The starting design was a 69-residue minibinder that laid two helices against a CBS domain-containing protein from Gammaproteobacteria.

Starting design: MKKEIVSALFDLNIMYFKEFKEDFKEEFIEALKMLQPLVKDGKPLSKKEKKEYFKKLEELEEKVEKKRQ

Target: MKTLPLSKLDTADHLVTPQQFDDIDQDSPALSLMTDFRQHRPHAVGAAAPALGVARLMATEEVDSKLVVDHHRELIGLLTRERLSEQSLLVAQVTMGIDRESLTAADLMLPRNAMPALDYRDLERATVADLVATLQEAGEPYCLVRDQEHQQIRGLISMRELSERLHQQLSIKPKASVLKVLNQALN

Here is the predicted structure of the unmutated complex.
Amino acid sequence: MKTLPLSKLDTADHLVTPQQFDDIDQDSPALSLMTDFRQHRPHAVGAAAPALGVARLMATEEVDSKLVVDHHRELIGLLTRERLSEQSLLVAQVTMGIDRESLTAADLMLPRNAMPALDYRDLERATVADLVATLQEAGEPYCLVRDQEHQQIRGLISMRELSERLHQQLSIKPKASVLKVLNQALN
Amino acid sequence: MKKEIVSALFDLNIMYFKEFKEDFKEEFIEALKMLQPLVKDGKPLSKKEKKEYFKKLEELEEKVEKKRQ
């Protein structure tokens, strides 16, 4: 056993981030863009968590989303910054008749059955370009990755993270008009 | 079904946030209140209620579209 030498930092020494080591481009494997839940514990909140508290937590953690789980820690939805916006809180208050302070993560989440998903095996064969095109055509800013063979939810893909790592502004086109979406949902 | 409807309402609000917040917030809120029996209580809207709701939304969308021009 031997001791290692200790020294002091130089004023020129810089703190680094993972993004400074990215060399991802459109031809890179799509899997490199997945937040892999085998390696990273999912950022999750319980269904009953107060929505305003989650919004504060997400701002402090500087994250764009939280998975919403039930008391068995199973996925029931995704809570995004957009769904915690002042306007989304107003929609929930009016339609549900619930005071702002009483709204929960489950009240504002994108429910599990409305979430898009890619199969892990398809993603293994795909490039970043394929993934970007898929999300843009679908109009989806987030996508889960499932391993259909093992019935596992393996990861999360975010269009914002894609944009940051590619150093490109990637756009999602607005969906159809208000009337078409609601007519389909109500009829 | 009602979770899907609520999710669709959030998506629509997010898509049209700017227009509803600044110019048409009150009208949008009144349209949202027409959905409370379904969203809050799980009571299906009658055929008449659906027709009134979609008429309200059509009037709102026309106003929003004129504003964009």
């Amino acid at each position: 056993m031997k001791t290692l030498p200790l020294s002091k930092l130089d004023t020129a020494d810089h703190l680094v981030t993972p993004q400074q080591f990215d060399d991802i481009d459109q031809d890179s494997p799509a899997l490199s863009l997945m937040t892999d839940f085998r390696q990273h514990r999912p950022h999750a909140v319980g269904a009953a968590a107060p929505a305003l508290g989650v919004a504060r937590l997400m701002a402090t953690e500087e994250v764009d989303s939280k998975l919403v789980v039930d008391h068995h820690r199973e996925l029931i939805g995704l809570l995004t910054r957009e769904r915690l916006s002042e306007q989304s809180l107003l929609v929930a208050q009016v339609t549900m008749g619930i005071d702002r302070e009483s709204l929960t993560a489950a009240d504002l989440m994108l429910p599990r059955n409305a979430m898009p998903a890619l199969d892990y095996r398809d993603l293994e064969r795909a490039t970043v370009a394929d993934l970007v095109a898929t999300l843009q055509e679908a109009g989806e800013p987030y996508c889960l990755v499932r391993d259909q063979e093992h019935q596992q939810i393996r990861g999360l893909i975010s269009m914002r993270e894609l944009s940051e790592r590619l150093h490109q502004q990637l756009s999602i086109k607005p969906k159809a008009s208000v009337l078409k979406v609601l007519n389909q949902a109500l009829n | 079904m009602k979770k899907e409807i609520v999710s669709a309402l959030f998506d629509l609000n997010i898509m049209y946030f700017k227009e509803f917040k600044e110019d048409f917030k009150e009208e949008f809120i009144e349209a949202l209140k027409m959905l409370q029996p379904l969203v809050k209580d799980g009571k299906p809207l009658s055929k008449k209620e659906k027709k009134e709701y979609f008429k309200k939304l059509e009037e709102l969308e026309e106003k929003v579209e004129k504003k964009r021009q």

The binder's first helix supplied most of the interface, touching the target around Arg83, from Gln87 to Met96, and from Val178 to Leu186. Its second helix also leaned on that last, largely nonpolar stretch. All structures and binding outcomes here were computed, not measured. Each trial made substitutions in the baseline, the best design up to that point.

## Trial 1: Ser7 and Asn13

Serine 7 was changed to glutamine and asparagine 13 to phenylalanine. Ser7 had hydrogen-bonded to target Arg83, and Asn13 had rested against target Gln87 and Val91. Set against the baseline, the variant showed inferior predicted binding. It could not be placed reliably, leaving the cause unclear.

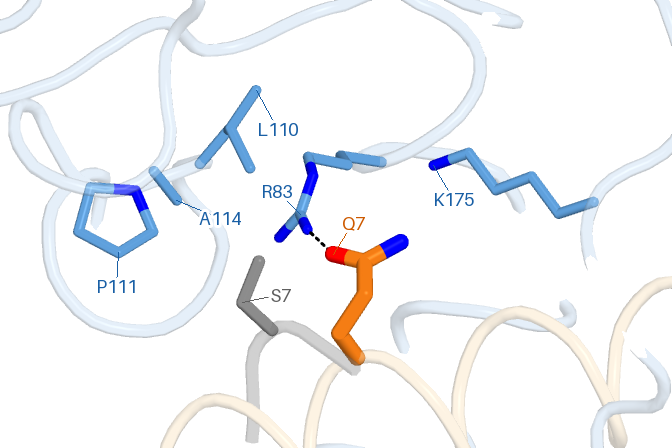
Serine 7 to glutamine near target Arg83 and Pro111, with the old side chain gray, the new one orange and target residues blue. Each close-up shows one of several predicted models, with close polar atoms joined by dashes; the text follows the consensus of the predictions, so the two can differ.

## Trial 2: Asp11

Aspartate 11, salt-bridged to target Arg83, was changed to tryptophan. The substitution left predicted affinity essentially unchanged. Trp11 reached target Pro141, perhaps offsetting the loss of the salt bridge and of binder Ser7's backbone hydrogen bond. The baseline stayed.

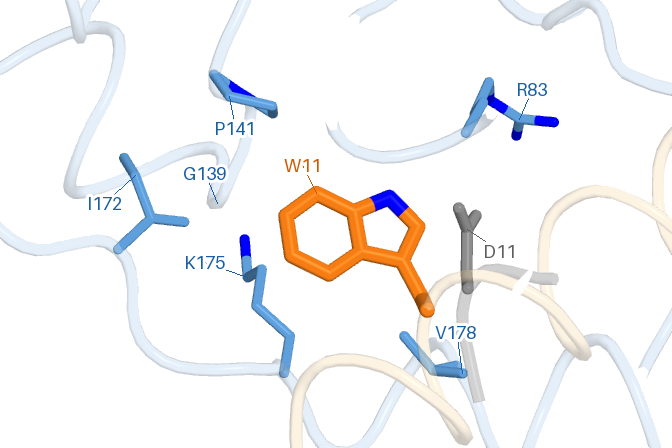
Aspartate 11 to tryptophan, with target Arg83 and Pro141.

## Trial 3: Glu4 and Ala8

Glutamate 4, hydrogen-bonded to target Asn113, was changed to serine, and alanine 8, which grazed target Val181, to leucine. The variant was predicted to be about as tight a partner as the baseline and was not kept. Its modelled structure was too uncertain to interpret.

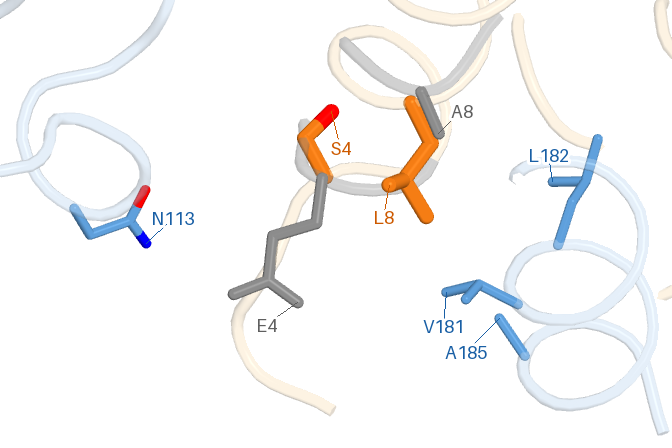
Glutamate 4 to serine and alanine 8 to leucine, with target Asn113 and Val181.

## Trial 4: Lys3 and Asp11

Lysine 3, which brushed target Pro111, was changed to glutamate, and aspartate 11, paired with target Arg83, to leucine. Computed affinity was on par with the baseline, which stayed. Glu3 lay against target Pro111 and Leu11 against target Val178. These contacts may have balanced the loss of the salt bridge and of contacts from binder Ser7 and Leu9.

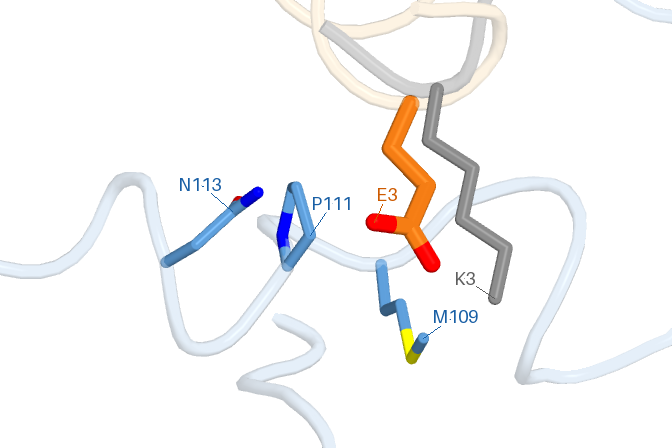
Lysine 3 to glutamate, with target Met109 and Pro111.

## Trial 5: Ile5 and Gln36

Isoleucine 5 was changed to leucine and glutamine 36 to phenylalanine. Ile5 had touched target Ala185 and Leu186, while Gln36 had hydrogen-bonded to the backbone of target Val94. Predicted binding proved inferior to the baseline's. No dependable pose emerged, but a phenylalanine side chain cannot donate that hydrogen bond, which may have contributed.

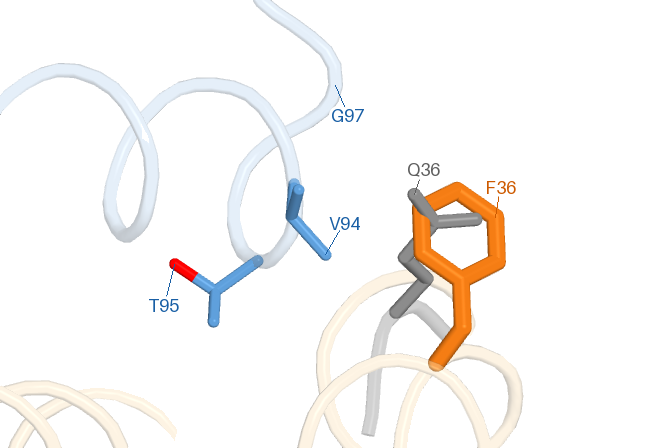
Glutamine 36 to phenylalanine, with target Val94 and Thr95.

## Trial 6: Leu9 and Gln36

Leucine 9, which lay against target Leu182, was changed to lysine, and glutamine 36, beside target Val94 and Thr95, to valine. Introducing the pair decreased predicted affinity. The pose was uncertain, and either a charge against nonpolar surface or the missing glutamine amide could have been responsible.

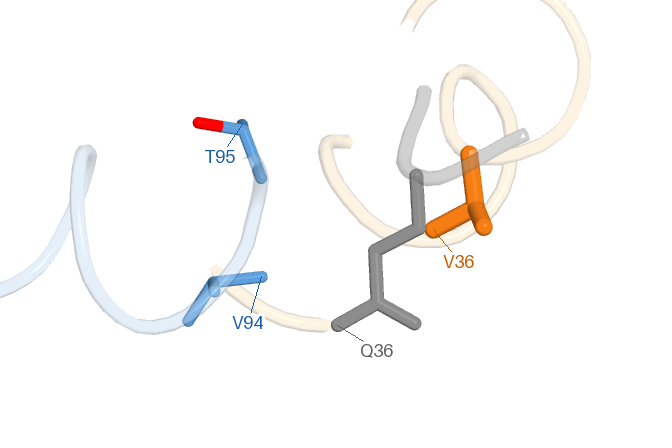
Glutamine 36 to valine, with target Val94 and Thr95.

## Trial 7: Val39

Valine 39, nestled against target Thr95 and Met96, was changed to histidine. This made the binder a looser predicted partner. Its placement was unresolved, but a larger, more polar ring plausibly suited this patch less than an aliphatic side chain did.

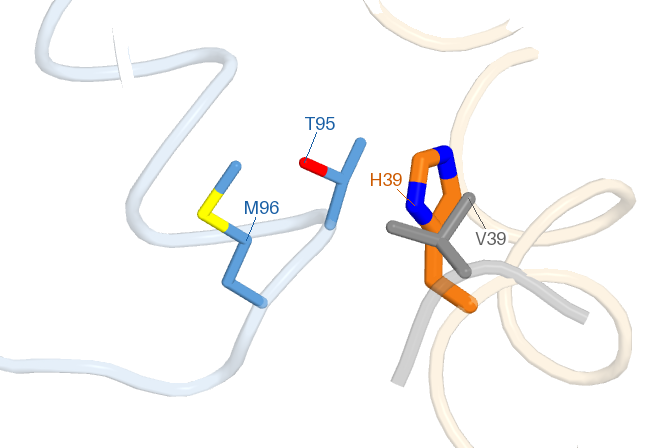
Valine 39 to histidine, with target Thr95 and Met96.

## Trial 8: Phe10

Phenylalanine 10, surrounded by target Arg83, Ser88, Val91, Ala92 and Leu108, was changed to glutamine. Computed affinity improved, and the variant became the baseline. Gln10 still touched Arg83 and Val91 and hydrogen-bonded to Ser88's side chain and backbone. Binder Asn13 gained a hydrogen bond to target Gln87, and binder Leu9 reached target Thr95. The aromatic ring may have been too bulky for this pocket.

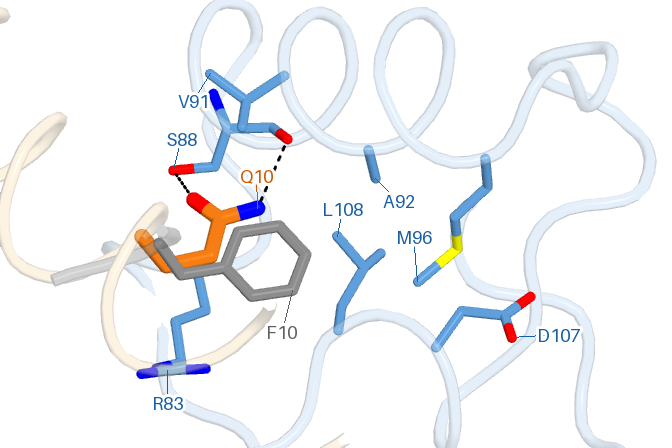
Phenylalanine 10 to glutamine, with target Arg83, Ser88 and Val91.

## Trial 9: Gln10 and Glu30

Glutamine 10, bonded to target Ser88, was changed back to phenylalanine, and glutamate 30, which had no lasting target contact, to tyrosine. Against the baseline, predicted binding was far inferior. No trustworthy pose emerged. The previous trial pointed to the returning ring, although Tyr30 may have added to the cost.

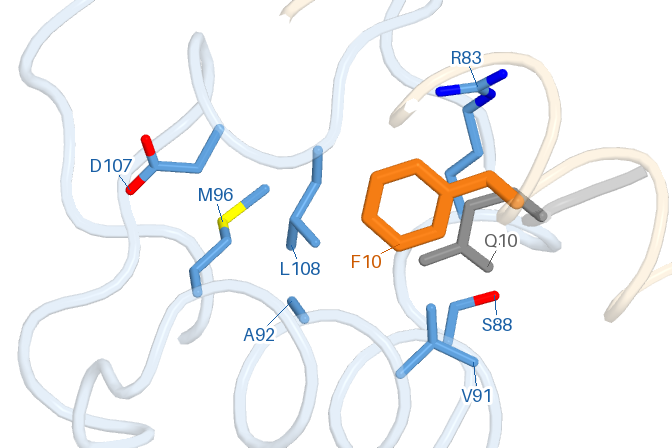
Glutamine 10 to phenylalanine, with target Ser88, Val91 and Leu108.

## Trial 10: Val39

Valine 39, in contact with target Thr95 and Met96, was changed to isoleucine. The substitution left predicted affinity about the same and was not kept. Ile39 held both contacts, though binder Lys21, Leu32 and Glu61 lost some packing. The site apparently tolerated a slightly larger aliphatic group without rewarding it.

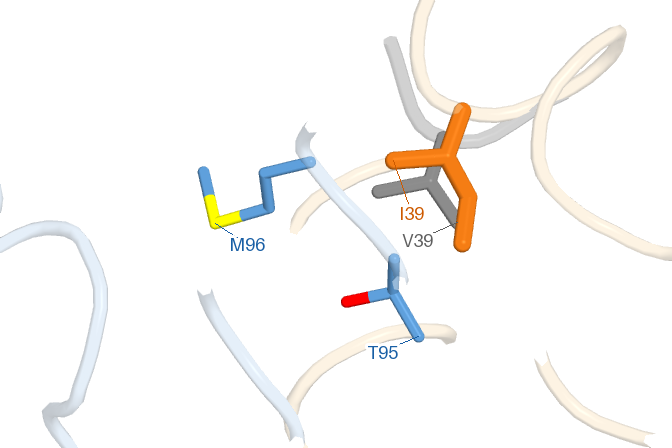
Valine 39 to isoleucine, with target Thr95 and Met96.

## Trial 11: Gln10

Glutamine 10, lodged among target Arg83, Ser88 and Val91, was changed to glycine. The result was predicted to be a far looser partner, with no well-defined pose. Glycine probably left the pocket empty, and its flexibility may also have destabilized the helix.

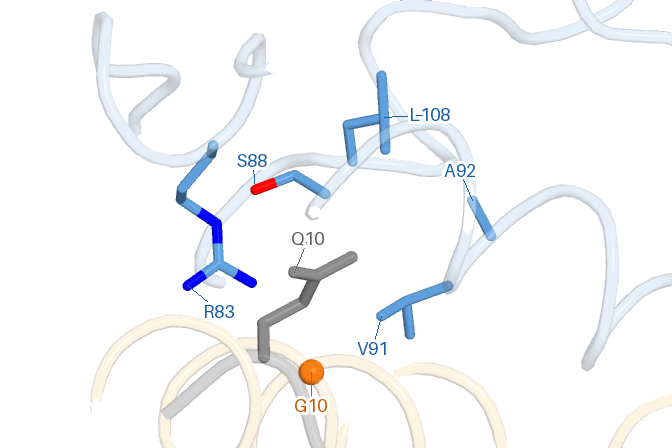
Glutamine 10 to glycine, with target Arg83, Ser88 and Val91.

## Trial 12: Gln10 and Glu58

Glutamine 10, hydrogen-bonded to target Ser88, was changed to glutamate, and glutamate 58, by then without a stable target contact, to lysine. Computed affinity declined steeply relative to the baseline, and the pose was unreliable. Burying a charge near target Val91 and Leu108 may have been costly, but the effect of Lys58 could not be separated.

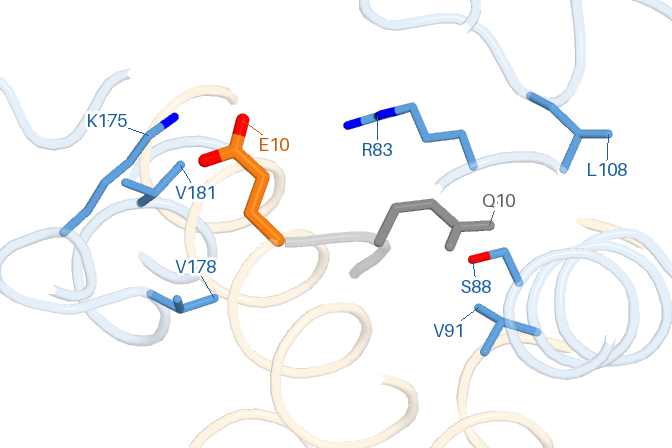
Glutamine 10 to glutamate, laid onto the earlier design's pose, with target Arg83, Ser88 and Val91.

## Trial 13: Lys3

Lysine 3, which had no persistent hold on the target, was changed to arginine. Compared with the baseline, the variant showed superior predicted binding. Arg3 lay against target Met109, perhaps because its broad guanidinium group offered more packing surface. It was carried forward alongside Gln10.

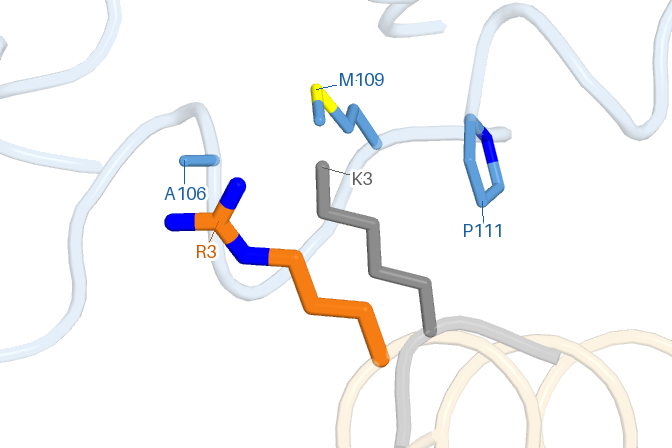
Lysine 3 to arginine, with target Ala106, Met109 and Pro111.

## Trial 14: Lys21

Lysine 21, which made a backbone hydrogen bond with target Gln87, was changed to leucine. Introducing leucine decreased predicted affinity. Leu21 still touched Gln87, but the bond disappeared, as did binder Glu61's contact with target Leu179. A branched, nonpolar side chain may have sat less comfortably beside the polar glutamine.

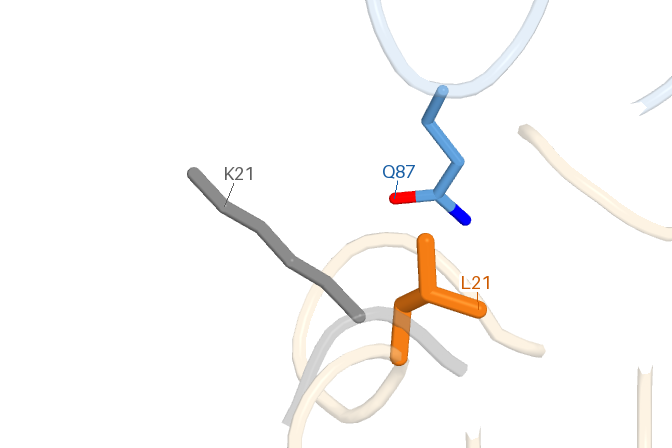
Lysine 21 to leucine, with target Gln87.

## Trial 15: Gln10 and Tyr53

Glutamine 10, which engaged target Ser88 and Val91, was changed to isoleucine, and tyrosine 53, by then lacking a consistent contact, to phenylalanine. The variant was predicted to be a far tighter partner and became the baseline.

Ile10 fitted against target Arg83, Val91 and Leu108, and Phe53 met target Leu186. Binder Val6 reached target Ala92 and binder Asp11 gained a salt bridge to target Lys175, while binder Ile29 left target Leu90. Compact nonpolar packing may have outweighed glutamine's hydrogen bonds, and dropping the tyrosine hydroxyl may have suited Leu186. Neither substitution was tested alone.

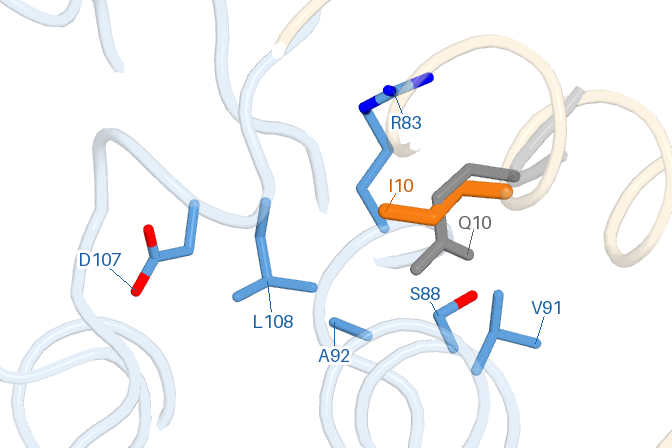
Glutamine 10 to isoleucine, with target Arg83, Val91 and Leu108.

## Trial 16: Ala8 and Phe53

Alanine 8, now against target Leu182, was changed to methionine, and phenylalanine 53, against target Leu186, to tryptophan. Computed affinity fell far below the baseline's. Met8 touched target Val181 and Leu182, and Trp53 stayed on Leu186. Despite added packing elsewhere, binder Asp11 lost its bridge to target Lys175 and binder Phe17 lost hold of target Gln87. The extra bulk may have shifted the binder.

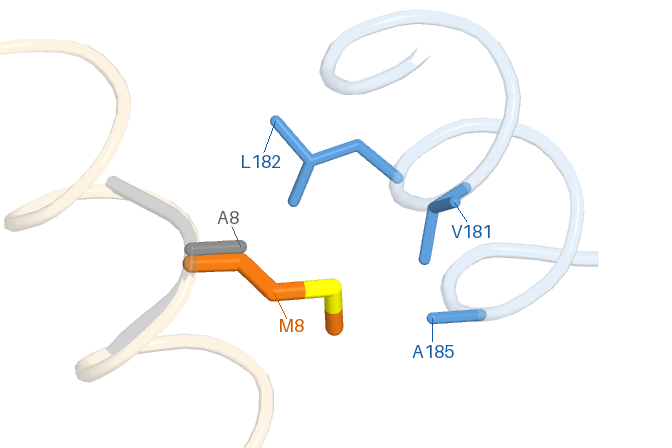
Alanine 8 to methionine, with target Val181, Leu182 and Ala185.

## The final design and what the target favored

The best design came from trial 15, with predicted binding far stronger than the start's. Its net substitutions were lysine 3 to arginine, phenylalanine 10 to isoleucine and tyrosine 53 to phenylalanine.

Final design: MKREIVSALIDLNIMYFKEFKEDFKEEFIEALKMLQPLVKDGKPLSKKEKKEFFKKLEELEEKVEKKRQ

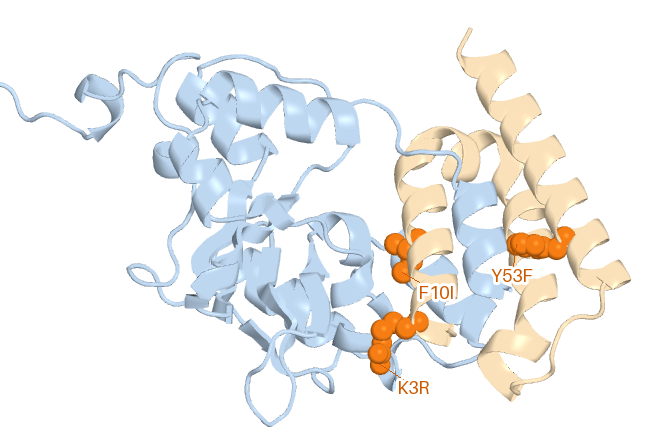
The final complex, with the target pale blue, the binder pale orange and side chains that differ from the start as orange spheres.

The predictions favored a medium-sized, uncharged side chain at binder position 10, in the pocket lined by target Arg83, Ser88, Val91 and Leu108. Glutamine beat phenylalanine, and isoleucine did best when paired with Phe53 against target Leu186. They also favored Arg3 beside target Met109, Lys21 beside target Gln87, and valine or isoleucine at position 39 against target Thr95 and Met96. Paired substitutions suggested, less firmly, keeping the binder's Ser7, Asn13 and Gln36 for hydrogen bonds and Ile5 and Leu9 for nonpolar packing. Position 11 tolerated change, at least in the starting design.

The predictions disfavored glycine or phenylalanine at binder position 10, leucine at 21 and histidine at 39. The combinations to avoid included Glu10 with Lys58 and Met8 with Trp53.